Mutational rounds on a 74-residue minibinder against an AMIN domain-containing protein

The most distinctive residue of the site considered here is a phenylalanine in a loop, an aromatic side chain beside strands that carry both greasy and charged groups. It belongs to an AMIN domain-containing protein from the Bacteroidota/Chlorobiota group, and the chain modelled may be one domain of a longer protein. The structures and binding effects described below were computed, not measured, and would need experimental confirmation.

Target sequence: MTISAPWRHSWFHSVVALALWASTVGLAGCSGPASALRGGVADILMEEATNGLLIRLVGAGGNRESVSVIRSPRNWLLVTINDADVDLSRIRTLKPAGRVTKVDITLFETAVQVGFRFSEPISSFEIVEDRPRNDLLVSVFLGSQ

Starting minibinder sequence: MSEVLKKLIEVMEEFEKIIGLPVYPEDEIALMLKVGVTEEEIAKILEKNKGDPKAQMQELFKLLAKKQAEHDAQ

Predicted complex (target, then binder):
């Protein structure tokens, strides 16, 4: 296993040290796997990683076909959440941090688009499901390629 | 470049003005084609919502989301 421990930075692997302590909250956490949003996004969380950013769409694990991701000029990544409930009160609190220099939210009639501007070029991205948590992840890799 | 893609570029440029974020048509078109969006599908969306760039792009983003998911599942 070549992961790095989370507090140490790598991805690991889960990168995911944070996920581990969630299990230690344990028994009290039987509140169910998700926000109860039907096909929805309850929150968006950002975690810095060594070579990029992990964007977590909380509660959106079953919504992969509802989410599109594109790169735009000047280091923008646009995440569009289609035909799904989005908790705007939480998402509007999303602030630039680390390598994300700006966050922008655009509302459509049946969609919400969240733009993330990075301080350096986006080399690639992946969209993956985190089924145990019922979340959708957008893994963004930064750097000129 | 085809007439469909030229129209799409015009729509994307109008969309940029609406959302206030930059759009780079060449990269976005390349992504659409890579994941299997066809010019015929684009043309249908553009005609259905003619005169409404925001609705045209919303429909394209919906299609793109499905195509990205299908492409990534392969």
């Amino acid at each position: 296993m070549t992961i790095s421990a989370p507090w140490r930075h790598s991805w690991f692997h889960s990168v995911v040290a944070l996920a581990l302590w969630a299990s230690t909250v344990g028994l009290a956490g039987c509140s169910g796997p998700a926000s109860a949003l039907r096909g929805g996004v309850a929150d968006i969380l950002m975690e810095e990683a060594t070579n990029g950013l992990l964007i977590r769409l909380v509660g959106a694990g079953g919504n992969r076909e509802s989410v599109s991701v594109i790169r735009s000029p000047r280091n923008w990544l646009l995440v569009t959440i289609n035909d799904a409930d989005v908790d705007l009160s939480r998402i509007r609190t999303l602030k630039p941090a680390g390598r994300v220099t700006k966050v922008d939210i655009t509302l459509f009639e049946t969609a919400v688009q969240v733009g993330f501007r990075f301080s350096e070029p986006i080399s690639s991205f992946e969209i993956v499901e985190d089924r145990p948590r019922n979340d959708l992840l957008v893994s963004v890799f930064l750097g000129s390629q | 470049m085809s007439e469909v893609l030229k129209k799409l570029i015009e729509v994307m440029e109008e969309f940029e003005k609406i959302i206030g974020l930059p759009v780079y048509p060449e990269d976005e078109i390349a992504l659409m084609l890579k994941v299997g969006v066809t010019e015929e599908e684009i043309a249908k969306i553009l005609e259905k919502n003619k005169g409404d760039p925001k609705a045209q792009m919303q429909e394209l983003f919906k299609l793109l989301a499905k195509k990205q998911a299908e492409h990534d599942a392969q």

That phenylalanine is F108 of the target. In the starting model, the binder's F15 and K54 packed against it, and Q58 touched it while hydrogen-bonding to the target's T110. Helix 4 of the binder ran on past the strand residues S66 to I70, with A65 against S66, V67 and S68, and the Q68 side chain hydrogen-bonded to the backbone of V69. The loop after helix 1 placed L21 and P22 near the target's W76 and P73. Mutations were tried in successive rounds, each on the best design so far, called the template.

The first round tested Q68A in helix 4, and predicted affinity decreased. Q68 had used its side chain to hydrogen-bond to the backbone of the target's V69. Alanine has no polar group with which to do this, which probably explains the loss, although the model gave no reliable placement for the new residue. The template was unchanged.

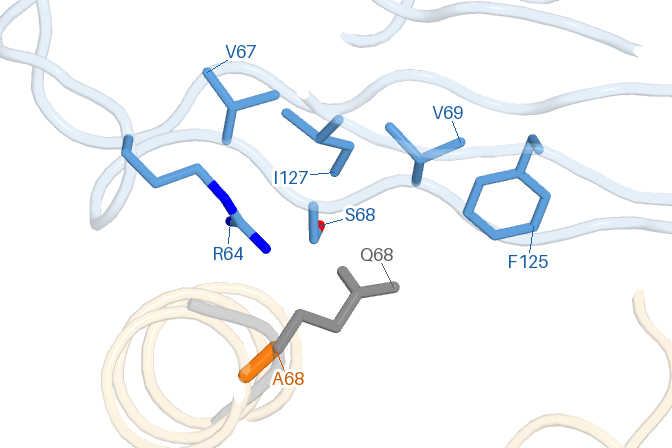
Close-up of Q68A, with the old side chain in gray, the new one in orange and the target's R64, V67, S68, V69, F125 and I127 in blue. Dashes in these pictures mark polar contacts in a single prediction; the discussion ignores those that don't recur across predictions.

The next round tested A69L, one position along the same helix, and it came out behind in the prediction. A69 had packed against the target's R64 and E65. Leucine is much bulkier, and a likely reason is that this spot beside two charged residues has little use for a large greasy group. No dependable contacts were modelled for L69, and the starting design remained the template.

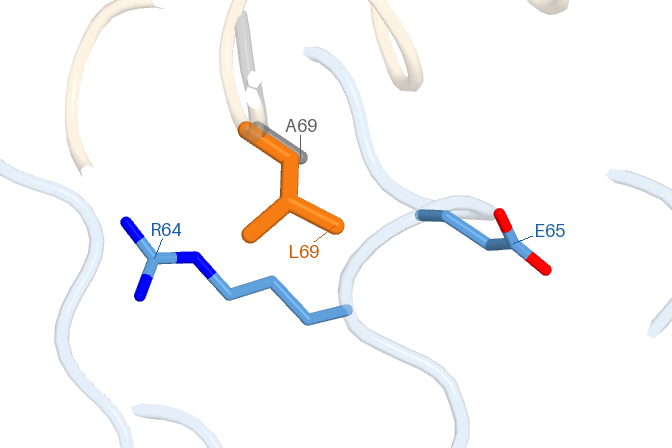
Close-up of A69L with the target's R64 and E65.

A65N followed, and the predicted effect was strongly negative. A65 had rested on the target's S66, V67 and S68. Asparagine is larger and polar, and it may not fit where a small methyl group did. Its own position could not be modelled with confidence. The template stayed as it was.

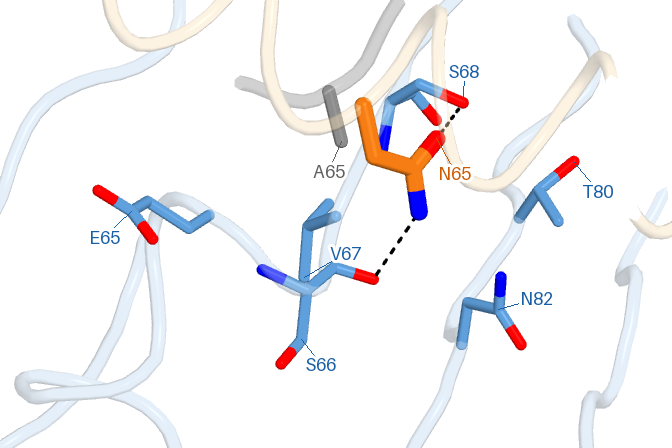
Close-up of A65N with the target's E65, S66, V67, S68, T80 and N82.

The same position was then changed to valine, A65V, and this too was predicted to diminish binding by a large margin. Valine is nonpolar like alanine but bulkier, so size is a plausible common problem for both replacements. Again the new contacts could not be read reliably, and the template was kept.

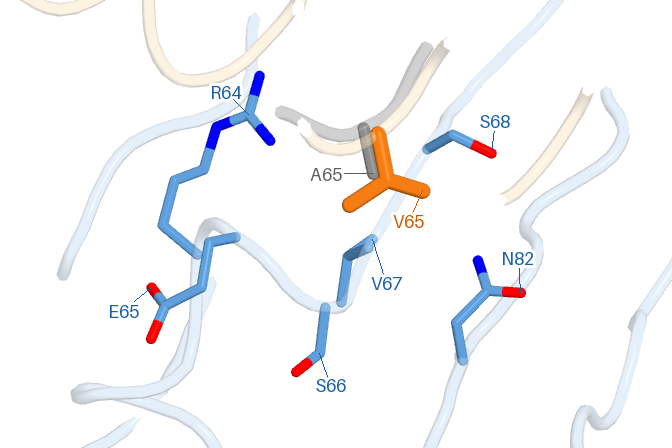
Close-up of A65V with the target's R64, E65, S66, V67, S68 and N82.

Q68V returned to the glutamine, and the modelled interaction became much weaker. Like alanine, valine cannot replace the side-chain hydrogen bond to the backbone of the target's V69, which is the likeliest reason for the loss. No trustworthy placement emerged for V68, and the mutation was not carried forward.

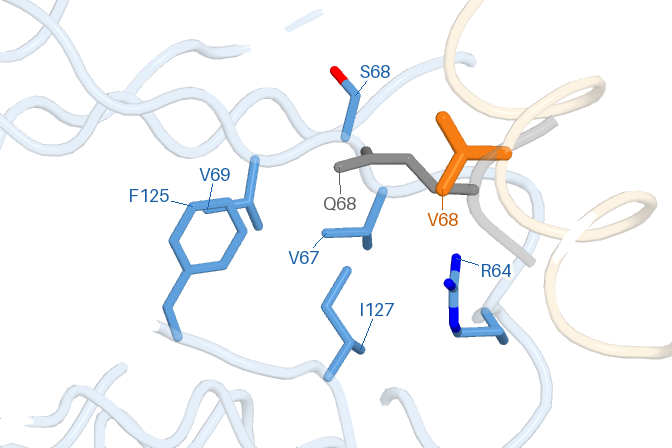
Close-up of Q68V with the target's R64, V67, S68, V69, F125 and I127.

L21P altered the loop after helix 1, and predicted affinity increased by a large margin. L21 had packed on the target's W76 and D104, whereas P21 made only slight contact with D104 and T106. The binder also shifted on the target: P22 lost its backbone hydrogen bond to S72 and its packing on P73 and R74, while Y24 now packed on R74, and D27 packed on P73 and formed a salt bridge with R74. Proline's rigidity may favor this arrangement, but its own few contacts do not account for the gain. L21P became the template.

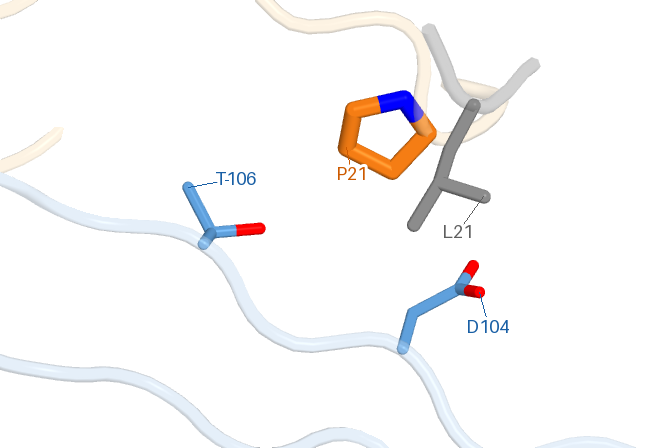
Close-up of L21P, with the old binder laid onto the new pose, and the target's D104 and T106.

On this template, the double mutation F61L/D72N was predicted to diminish binding strongly. F61 had packed on the target's I70, L78, F108 and Q113. L61 kept I70 but lost F108, and D72's salt bridge with R71 disappeared because asparagine carries no charge. The pose moved as well, and Y24 and D27 gave up their contacts with R74. Losing an aromatic ring and a charge pair are both plausible causes, but the round cannot separate them. The L21P design remained the template.

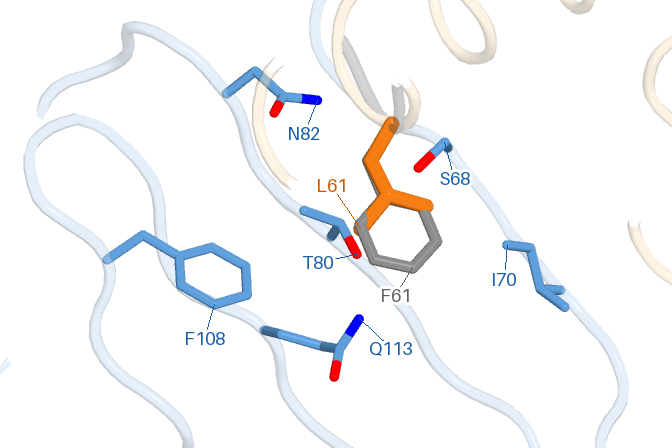
Close-up of F61L, with the old binder laid onto the new pose, and the target's S68, I70, T80, N82, F108 and Q113.

Y24Q/L64D came out far behind in the prediction. Y24 had packed on the target's R74, and L64 on I70. The pair removed an aromatic ring and put a charge where a greasy side chain had met isoleucine, an unfavorable exchange in general terms. Neither new residue was placed with confidence, and the two effects cannot be told apart. The template did not change.

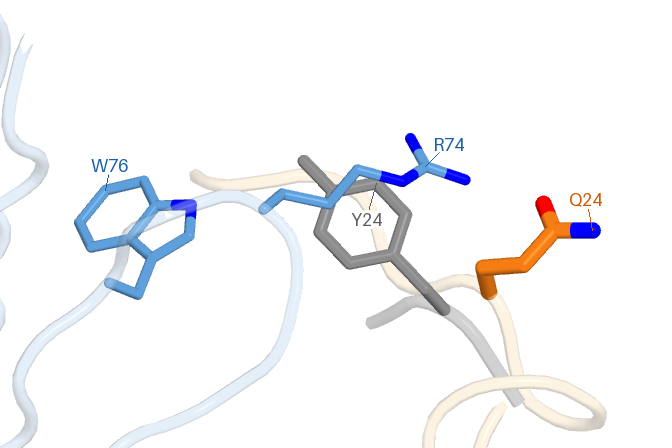
Close-up of Y24Q, with the variant laid onto the earlier design's pose, and the target's R74 and W76.

With F61Y, the modelled interaction got stronger. Y61 kept the packing of F61 on the target's I70, L78, F108 and Q113, while K54 no longer packed on F108. The listed contacts therefore do not explain the gain. Tyrosine keeps the aromatic ring and adds a hydroxyl, which may suit a site of mixed polarity. F61Y joined L21P in the template.

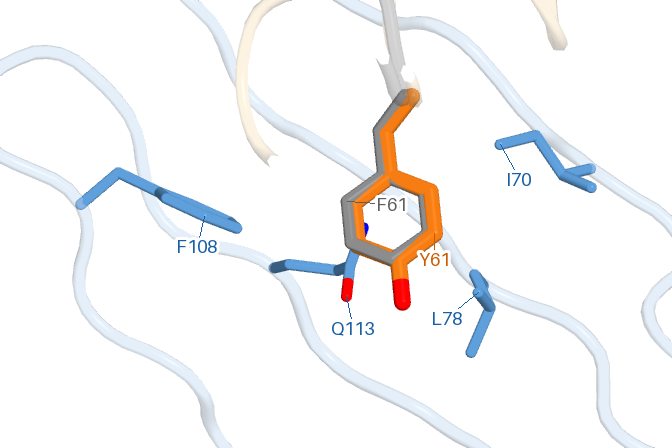
Close-up of F61Y with the target's I70, L78, F108 and Q113.

Q68D was predicted to cost a great deal of affinity. In the template, the Q68 side chain hydrogen-bonded to the backbone of the target's R71 and packed against that residue, but D68 held no steady contact with the target. Aspartate is shorter than glutamine, so it may simply not reach. P22 gained packing on W76, without rescuing the prediction. The template was retained.

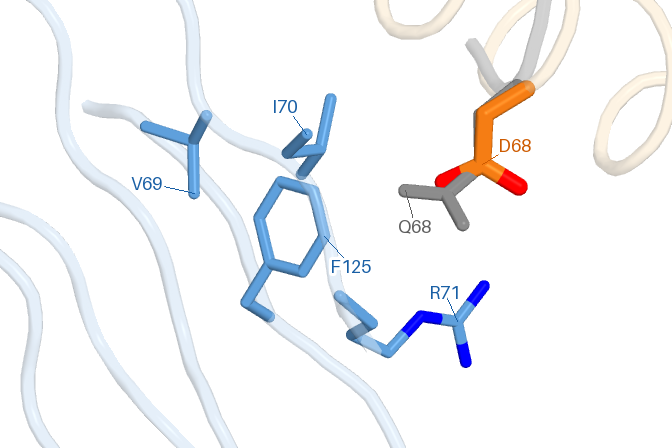
Close-up of Q68D with the target's V69, I70, R71 and F125.

I19T/D27E was predicted to boost binding. T19 still packed on the target's T106, and E27 kept the salt bridge with R74 and the packing on P73 while also packing on R74. F15 gained contact with T106, and Y61 lost L78. Glutamate's extra length, with the same charge, may help it cover R74, but the round does not show which mutation mattered. Both were carried into the template.

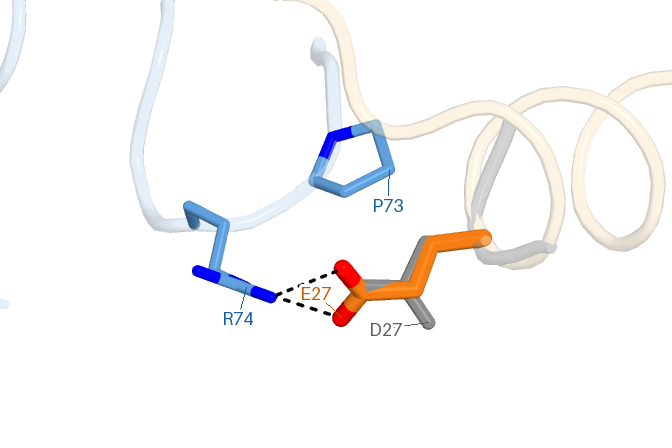
Close-up of D27E with the target's P73 and R74.

K54Y/Q68H brought a large predicted loss. The K54 side chain had hydrogen-bonded to the backbone of the target's L107 and packed on F108, and Q68 had held the backbone of R71. Both polar side chains were replaced by rings of different shape, which may not preserve those bonds. The model offered no reliable contacts for either, and the shares of blame remain unknown. The template stood.

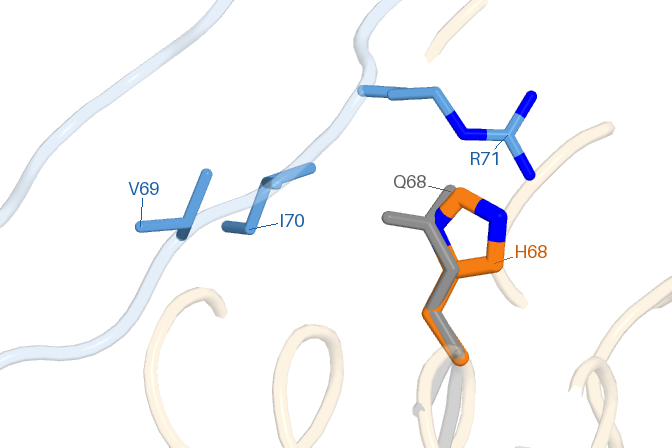
Close-up of Q68H, with the variant laid onto the earlier design's pose, and the target's V69, I70 and R71.

P21H/E28Q left predicted affinity essentially unchanged. H21 packed on the target's W76 as well as D104 and hydrogen-bonded to D104, and Q28 added a hydrogen bond to S72 while still packing on P73. Elsewhere, K62 lost N82 and A65 lost I70. These losses may have offset the new polar contacts. Neither mutation was carried forward.

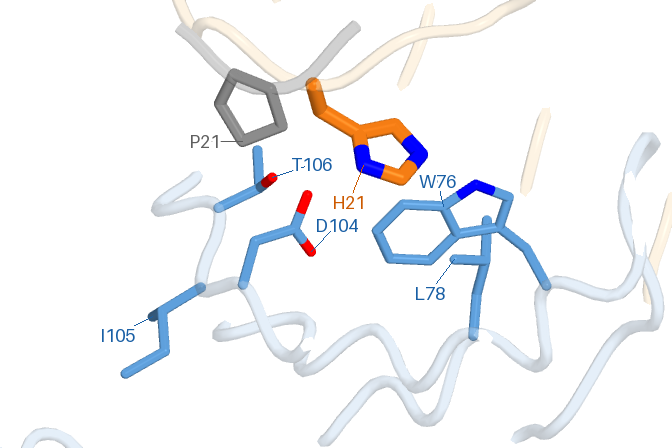
Close-up of P21H with the target's W76, L78, D104, I105 and T106.

For Y24H/Q68R, the predicted effect was strongly negative. H24 packed on the target's P73 instead of R74, and the R68 side chain hydrogen-bonded to the backbone of V69, not R71, and packed on F125. The pose shifted, and F15 and T19 both lost T106. Arginine's greater length may favor this different placement, but Y24H could also have contributed. The template was kept.

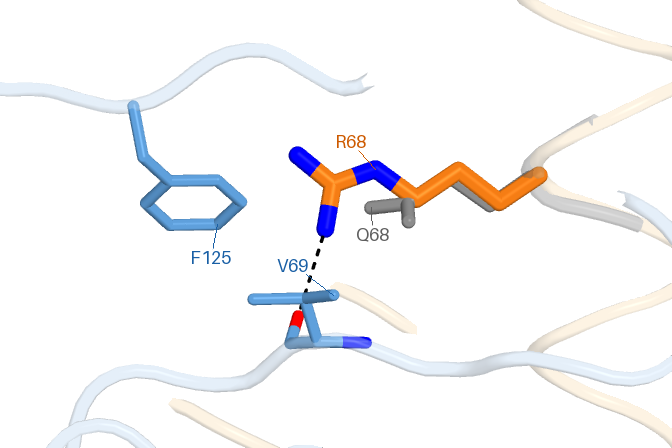
Close-up of Q68R, with the old binder laid onto the new pose, and the target's V69 and F125.

Y61I weakened the modelled interaction severely. Y61 had packed on the target's I70 and F108, whereas I61 touched only F108, and A65 lost I70 too. E28 gained a hydrogen bond to S72, which did not compensate. Isoleucine is greasy but has no flat ring, so the loss of aromaticity is a reasonable explanation. The template retained Y61.

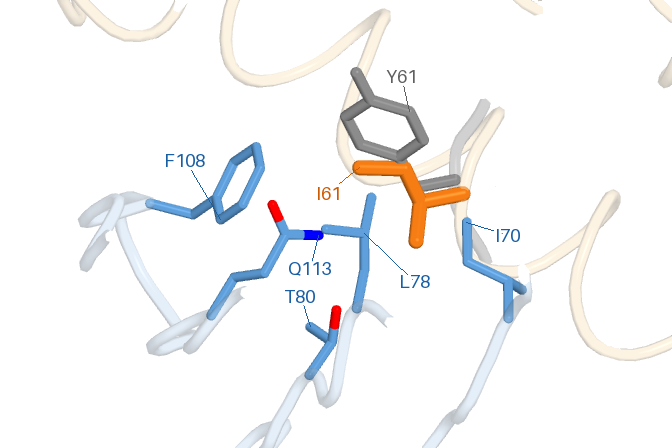
Close-up of Y61I with the target's I70, L78, T80, F108 and Q113.

Q58L made no real difference to the prediction. L58 still packed on the target's F108 and added A111, but the hydrogen bond from Q58 to T110 was lost. Y61 gained L78 and Q113. Greasy contact seems to have replaced a polar one at about equal value. The template kept Q58.

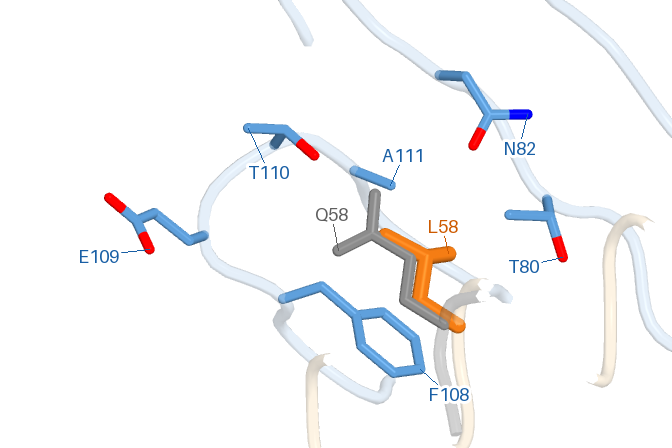
Close-up of Q58L with the target's T80, N82, F108, E109, T110 and A111.

The overall best design was therefore the template carrying L21P, F61Y, I19T and D27E, with a much higher predicted affinity than the starting design.

Final minibinder sequence: MSEVLKKLIEVMEEFEKITGPPVYPEEEIALMLKVGVTEEEIAKILEKNKGDPKAQMQELYKLLAKKQAEHDAQ

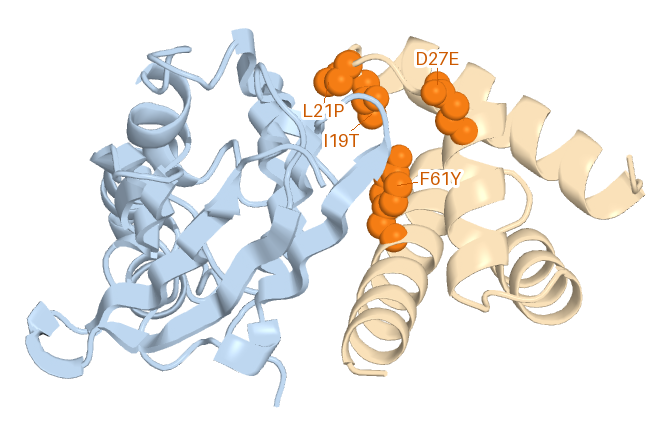
The whole final complex, with the target in pale blue, the binder in pale orange and the side chains that differ from the start as orange spheres.

Taken together, the predictions favor a binder that meets this target with an aromatic side chain at position 61, over the target's I70 and F108. Tyrosine was preferred to phenylalanine there, and isoleucine was strongly disfavored; leucine also did badly, though alongside D72N. Position 68 favors glutamine, whose side chain can hydrogen-bond to the strand backbone: every replacement lost predicted affinity, although histidine and arginine were tried only with other mutations. Position 65 favors alanine over larger residues, and leucine was unfavorable at position 69. Proline is favored over leucine at position 21, while histidine there, tested with E28Q, was neutral. An acid at position 27 can pair with the target's R74, and one at position 72 with R71, but the separate value of each remains unproven. The same doubt covers Y24, L64 and K54, which were changed only in unfavorable pairs; keeping them is the cautious choice. Position 58 appears tolerant, accepting glutamine or leucine beside F108. The predictions advise most clearly against bulk at position 65, loss of the ring at 61 and loss of the glutamine at 68.